A nanobody against L-2-amino-thiazoline-4-carboxylic acid hydrolase

A histidine, whose ring can both hydrogen-bond and pack against hydrocarbon, sat on a short helix at this site on L-2-amino-thiazoline-4-carboxylic acid hydrolase from Bacillota. The starting nanobody met it with CDR1 and CDR3, while CDR2 engaged a nearby glutamate. All structures and outcomes here came from computer prediction, and real binding may differ.

Target: MGNTKDDKHLRDVHIMAERLAILYYRMVKNIIAEVGEERAEELVKKIIWEYGTDCGLNARKHVESLGEEAKLENFHLGNDLPSVGWTLEDDRILYCPFADTWKKLDFEKWGRLYCFVDQAKYEGYNPDLRCFHDKNVLDGDDYCIIRVEEPNENES

Starting nanobody: QVQLVESGGGLVQTGGSLRLSCAASGRISKKMIIGWFRQAPGKEREFVSSIVWSSGSTFYANSVKGRFTISRDNAKNTVYLQMNSLKAEDTAVYYCAAMGLLMGNSAIPSAYHYWGQGTQVTVSS

Numbering runs sequentially along each chain, not by an antibody scheme. Each step mutated the parent, the best nanobody up to that point, and was compared with it.

The first step was G104R in CDR3, where Gly104 lay lightly against the target from Phe75 to Leu81. The mutation was predicted to impair binding, and the complex could not be modelled with confidence. The loop probably ran too close to the target for a long, charged side chain.

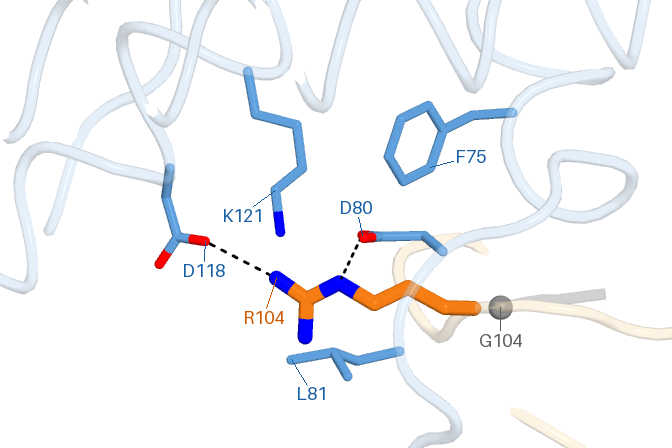
G104R near target Phe75, Asp80 and Leu81, with the old side chain gray, the new one orange and the target's residues blue. Here and below, any dashes link polar atoms that lie close in one sampled model; the description keeps to bonds found in a majority of the models.

Y114L replaced a CDR3 tyrosine that grazed target Glu89 and Asp90. It underperformed in silico. Leucine found no steady partner, and the neighboring His113 stopped packing on target Ser83, suggesting that the ring had helped position this end of the loop.

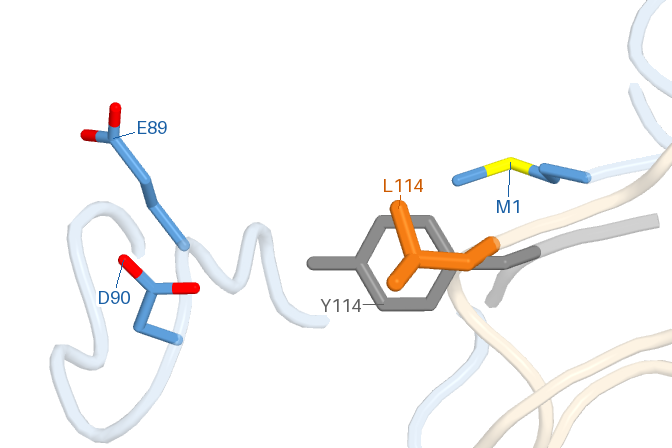
Y114L near target Glu89 and Asp90.

F59G removed a CDR2 ring that rested on target Leu77. The variant was less likely to bind, by the model, and had no reliable placement. Glycine presumably left the leucine uncovered and loosened the nanobody's backbone.

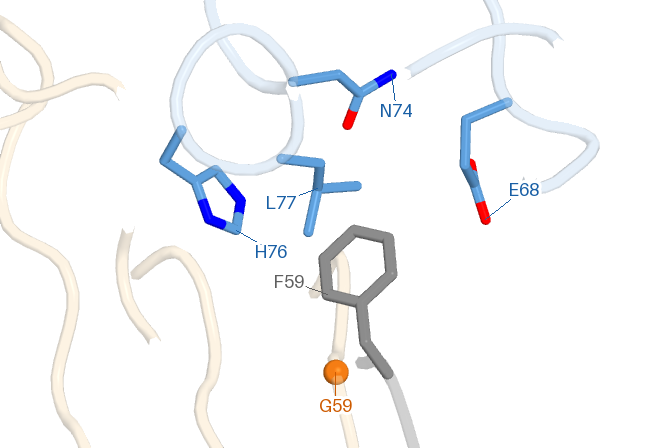
F59G near target Glu68, His76 and Leu77.

S106G altered a CDR3 serine that packed on target His76 and hydrogen-bonded to it through both backbone and side chain. It was predicted to be damaging. The backbone bond survived, and the nanobody's Gln1 gained a bond to target Asp90, but this apparently did not make up for the lost hydroxyl and packing.

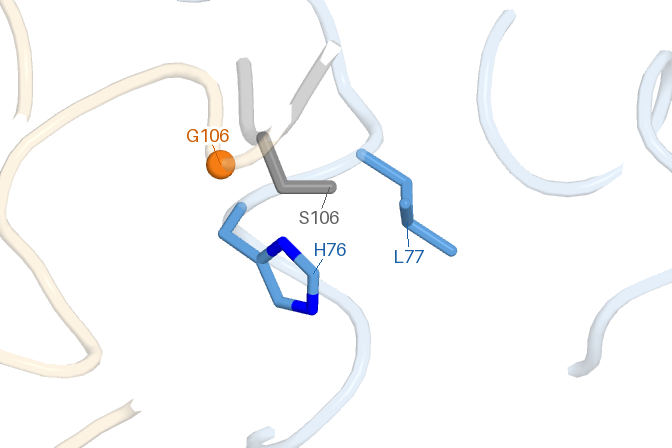
S106G beside target His76 and Leu77.

S57D+G104L changed both a CDR2 serine hydrogen-bonded to target Glu73 and the glycine lying along the target's surface. The pair was predicted to impair binding severely, and no dependable complex emerged. Aspartate may have repelled the glutamate, or leucine may have crowded the loop; their effects could not be separated.

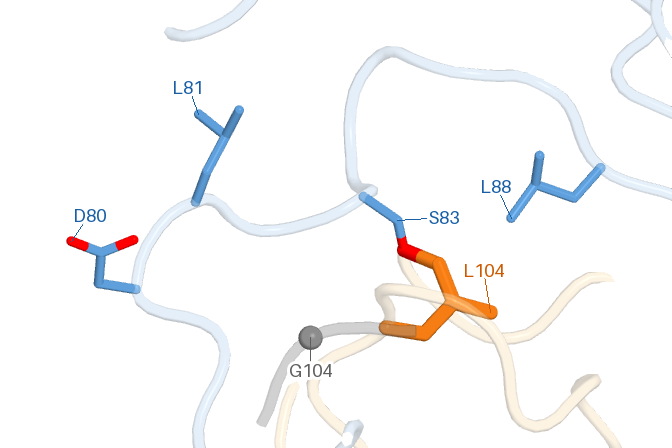
G104L near target Asp80, Leu81, Ser83 and Leu88.

S57N changed that serine alone, again at its bond to target Glu73. It was predicted to be tolerated, with no clear gain, so the parent stayed. Asparagine kept the hydrogen bond, suggesting that either neutral donor could serve the carboxylate.

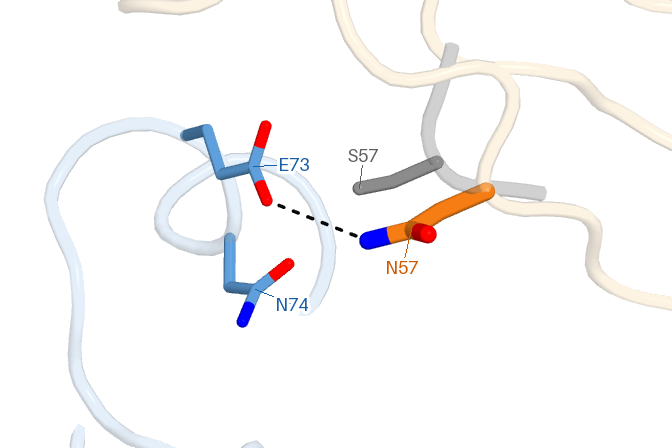
S57N beside target Glu73 and Asn74.

S106R put arginine in place of the serine bonded to target His76. This variant was far less likely to bind, by the model, and its position was uncertain. Taken with the glycine result, this pointed to a snug site that favored a small hydroxyl-bearing side chain.

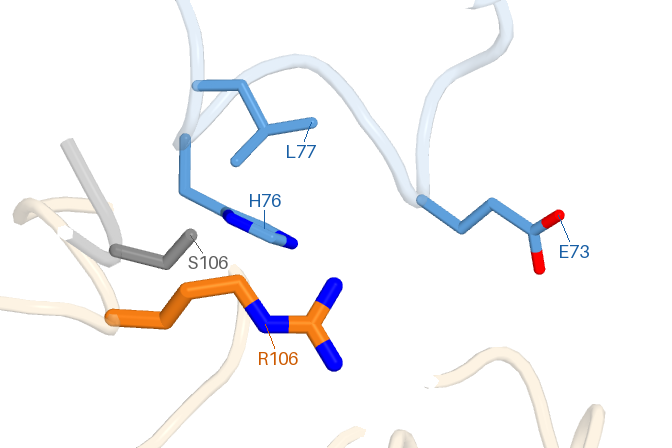
S106R near target Glu73, His76 and Leu77.

A107L enlarged a CDR3 alanine that had no steady contact with the target. It outperformed the parent in silico and was carried forward. Leucine only brushed target His62, Leu66 and Leu77, but farther along CDR3, Ser110 gained a backbone bond with target Val84, and Ala111 and His113 gained bonds to target Ser83. Reaching toward the hydrophobic patch may have settled the whole loop.

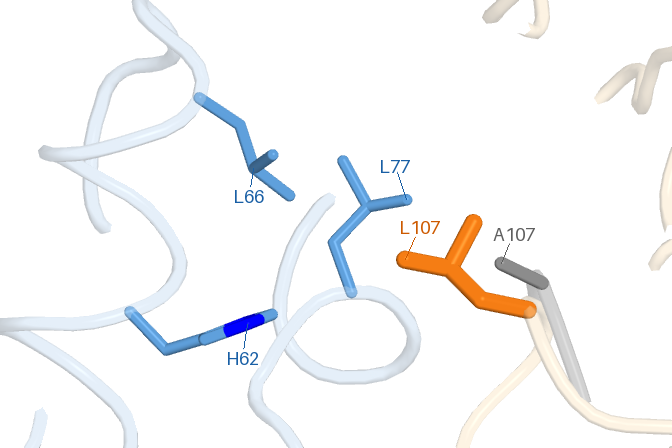
A107L near target His62, Leu66 and Leu77.

I33V+N105L shortened a CDR1 isoleucine resting on target His76 and replaced a CDR3 asparagine that packed on and hydrogen-bonded to target Asn79. The pair was predicted to improve binding, and both mutations joined the parent. Valine still touched the histidine, while Leu105 made backbone bonds with target His76 and Gly78 and lay against Asn79, Asp80 and Pro82. The nanobody's Leu101 also settled on target His76, and its Leu107 on target Leu66. A closer fit of CDR3 was the likely reason, though neither mutation was tested alone.

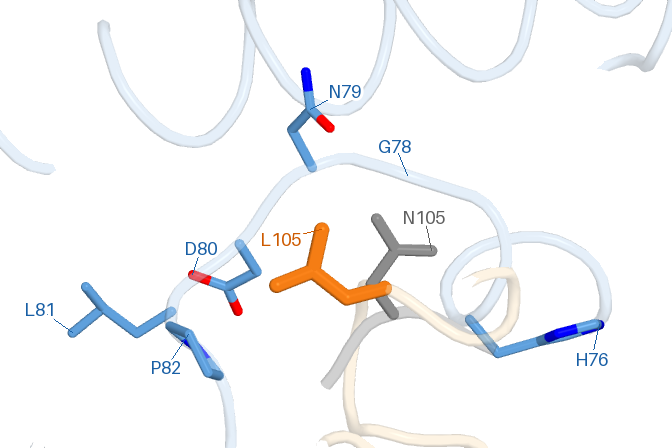
N105L beside target His76, Gly78, Asn79, Asp80 and Pro82.

G104M returned to the glycine, which now skimmed target Phe75, His76, Gly78 and Asp80. It underperformed in silico, even though methionine packed against target Ala59, Phe75, Gly78, Asn79, Asp80 and Lys121. The added contacts did not explain the result. As with arginine and leucine, a side chain here may have strained a turn suited to glycine.

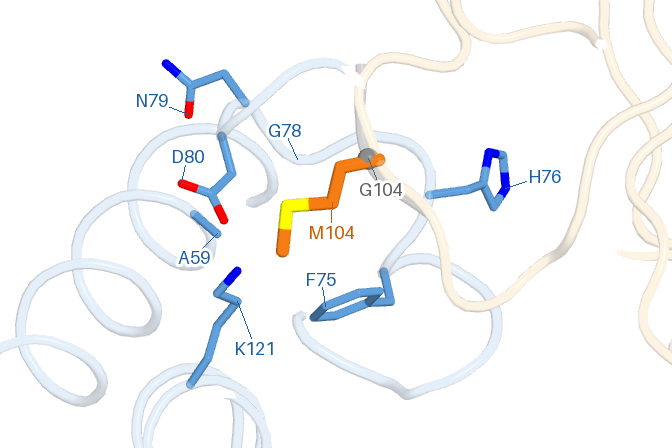
G104M among target Ala59, Phe75, Asp80 and Lys121.

S50G stripped the side chain from a CDR2 serine in only faint contact with target His76. It was predicted to be highly damaging, and the model could not place the nanobody confidently. So slight a contact hardly accounted for this; the serine may have supported the nanobody's own structure.

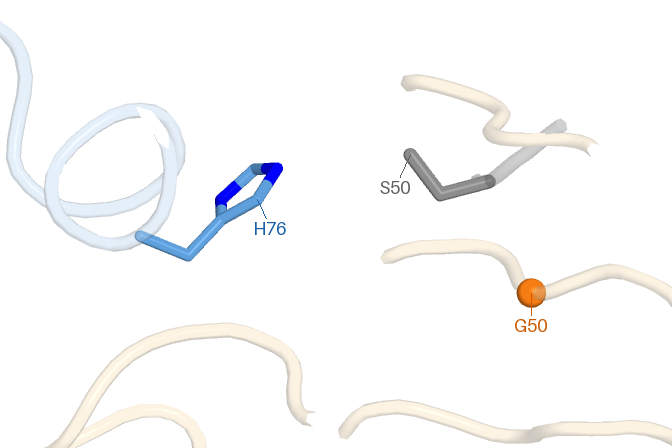
S50G near target His76.

H113R replaced a CDR3 histidine that packed on target Ser83 and Leu88 and bonded to the backbone of Ser83 and Trp86. It was predicted to be advantageous and became the parent. Arginine packed on target Leu10 and Val84 and hydrogen-bonded to Thr87 and the backbone of Val84 and Trp86, probably helped by its reach and multiple donors. In CDR1, Arg27 gained a salt bridge with target Glu89 and Ser29 engaged target Asp90, although CDR3's Met103 left target Leu88.

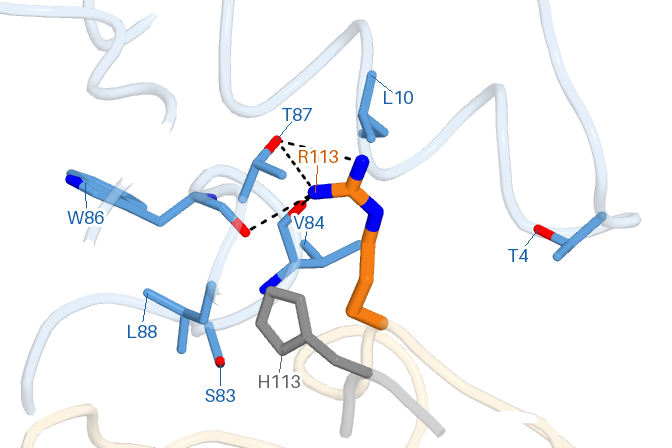
H113R among target Leu10, Val84, Trp86 and Thr87.

G100V added a branched side chain to a CDR3 glycine whose backbone bonded to target Ser83. The variant was less likely to bind, by the model. Valine packed on target Leu88 and the nanobody's Lys31 reached target Asp91, but the glycine's bond disappeared, as did Met99's packing and Ala111's backbone pairing with target Ser83. Ser29 also lost its bond to target Asp90. The loop had probably shifted unfavorably.

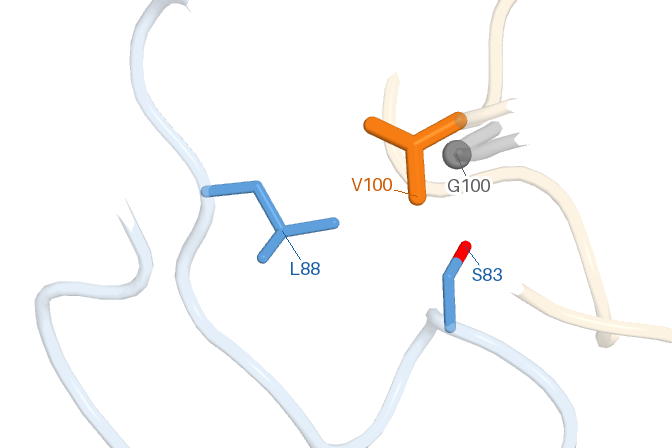
G100V near target Ser83 and Leu88.

G100T+S110Y changed the same glycine, bonded to target Ser83, along with a CDR3 serine resting on target His9. The pair performed about as well as the parent in silico and was not kept. Threonine packed on target Leu88, and tyrosine on His9 and Pro82. Ser29 again lost its bond, but Met99 and Ala111 kept their hold on target Ser83, so branching at position 100 did not necessarily disturb the loop.

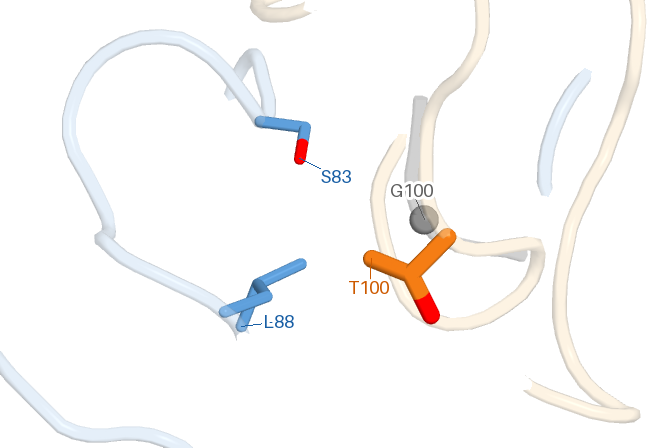
G100T near target Ser83 and Leu88.

S110Y alone tested the serine that touched target His9. It was predicted to be neutral, and the parent stood. Tyrosine simply kept that contact, suggesting room for a ring but little reward. It also implied that threonine had cost little in the preceding pair.

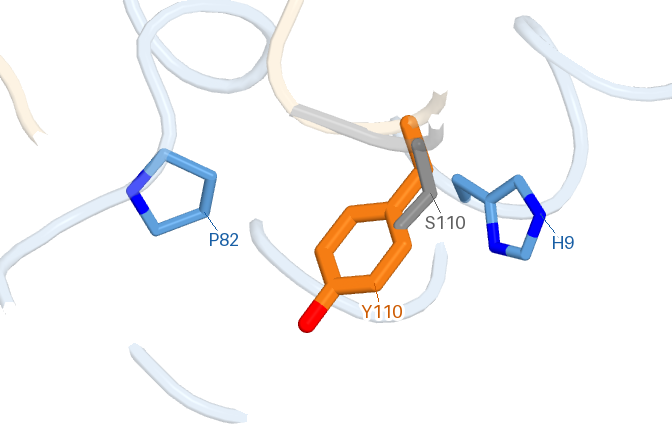
S110Y near target His9 and Pro82.

S50L enlarged the serine at the fringe of target His76. It was predicted to impair binding sharply, leaving no trustworthy model of the complex. Since both removing and enlarging the side chain had been costly, the position probably needed serine's particular size or polarity.

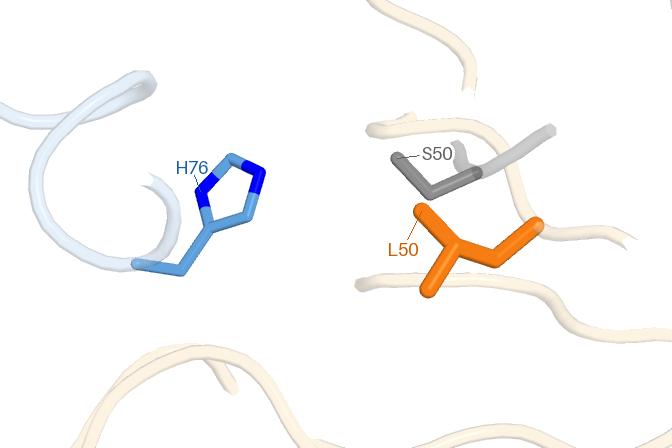
S50L near target His76.

The best design overall carried I33V+N105L+A107L+H113R. It far outperformed the starting nanobody in silico, and its interface was predicted with confidence.

Final nanobody: QVQLVESGGGLVQTGGSLRLSCAASGRISKKMVIGWFRQAPGKEREFVSSIVWSSGSTFYANSVKGRFTISRDNAKNTVYLQMNSLKAEDTAVYYCAAMGLLMGLSLIPSAYRYWGQGTQVTVSS

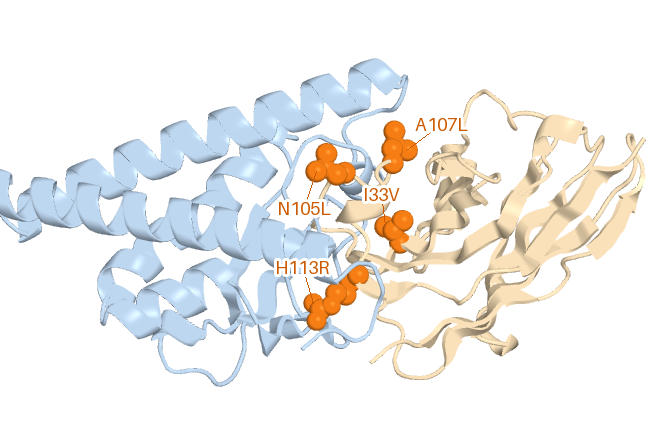
The whole final complex, with the target pale blue, the nanobody pale orange and side chains that differ from the start as orange spheres.

The predictions favored a binder whose CDR3 followed the target's backbone from His76 to Leu88. Around target His76, they favored serine at binder position 106, with aliphatic packing from Val33 and Leu101. The target's Leu66 and Leu77 suited hydrophobic cover from Phe59 and Leu107, and its Glu73 suited neutral donors at binder positions 55 and 57. Leu102 lay on target Tyr122, Ile146 and Val148, though it was never varied. Leu105, introduced together with Val33, fitted against target Asn79 to Pro82, while Arg113 supplied a long donor for target Val84, Trp86 and Thr87, with Tyr114 best retained beside it.

The predictions disfavored replacing Gly104 with a bulky residue, shrinking or enlarging Ser50 or Ser106, removing the rings at 59 and 114, and placing valine at 100. An acid facing target Glu73 remained suspect but was never tested alone. Extra packing was not enough in itself: the favored changes came with new hydrogen bonds to the target's backbone.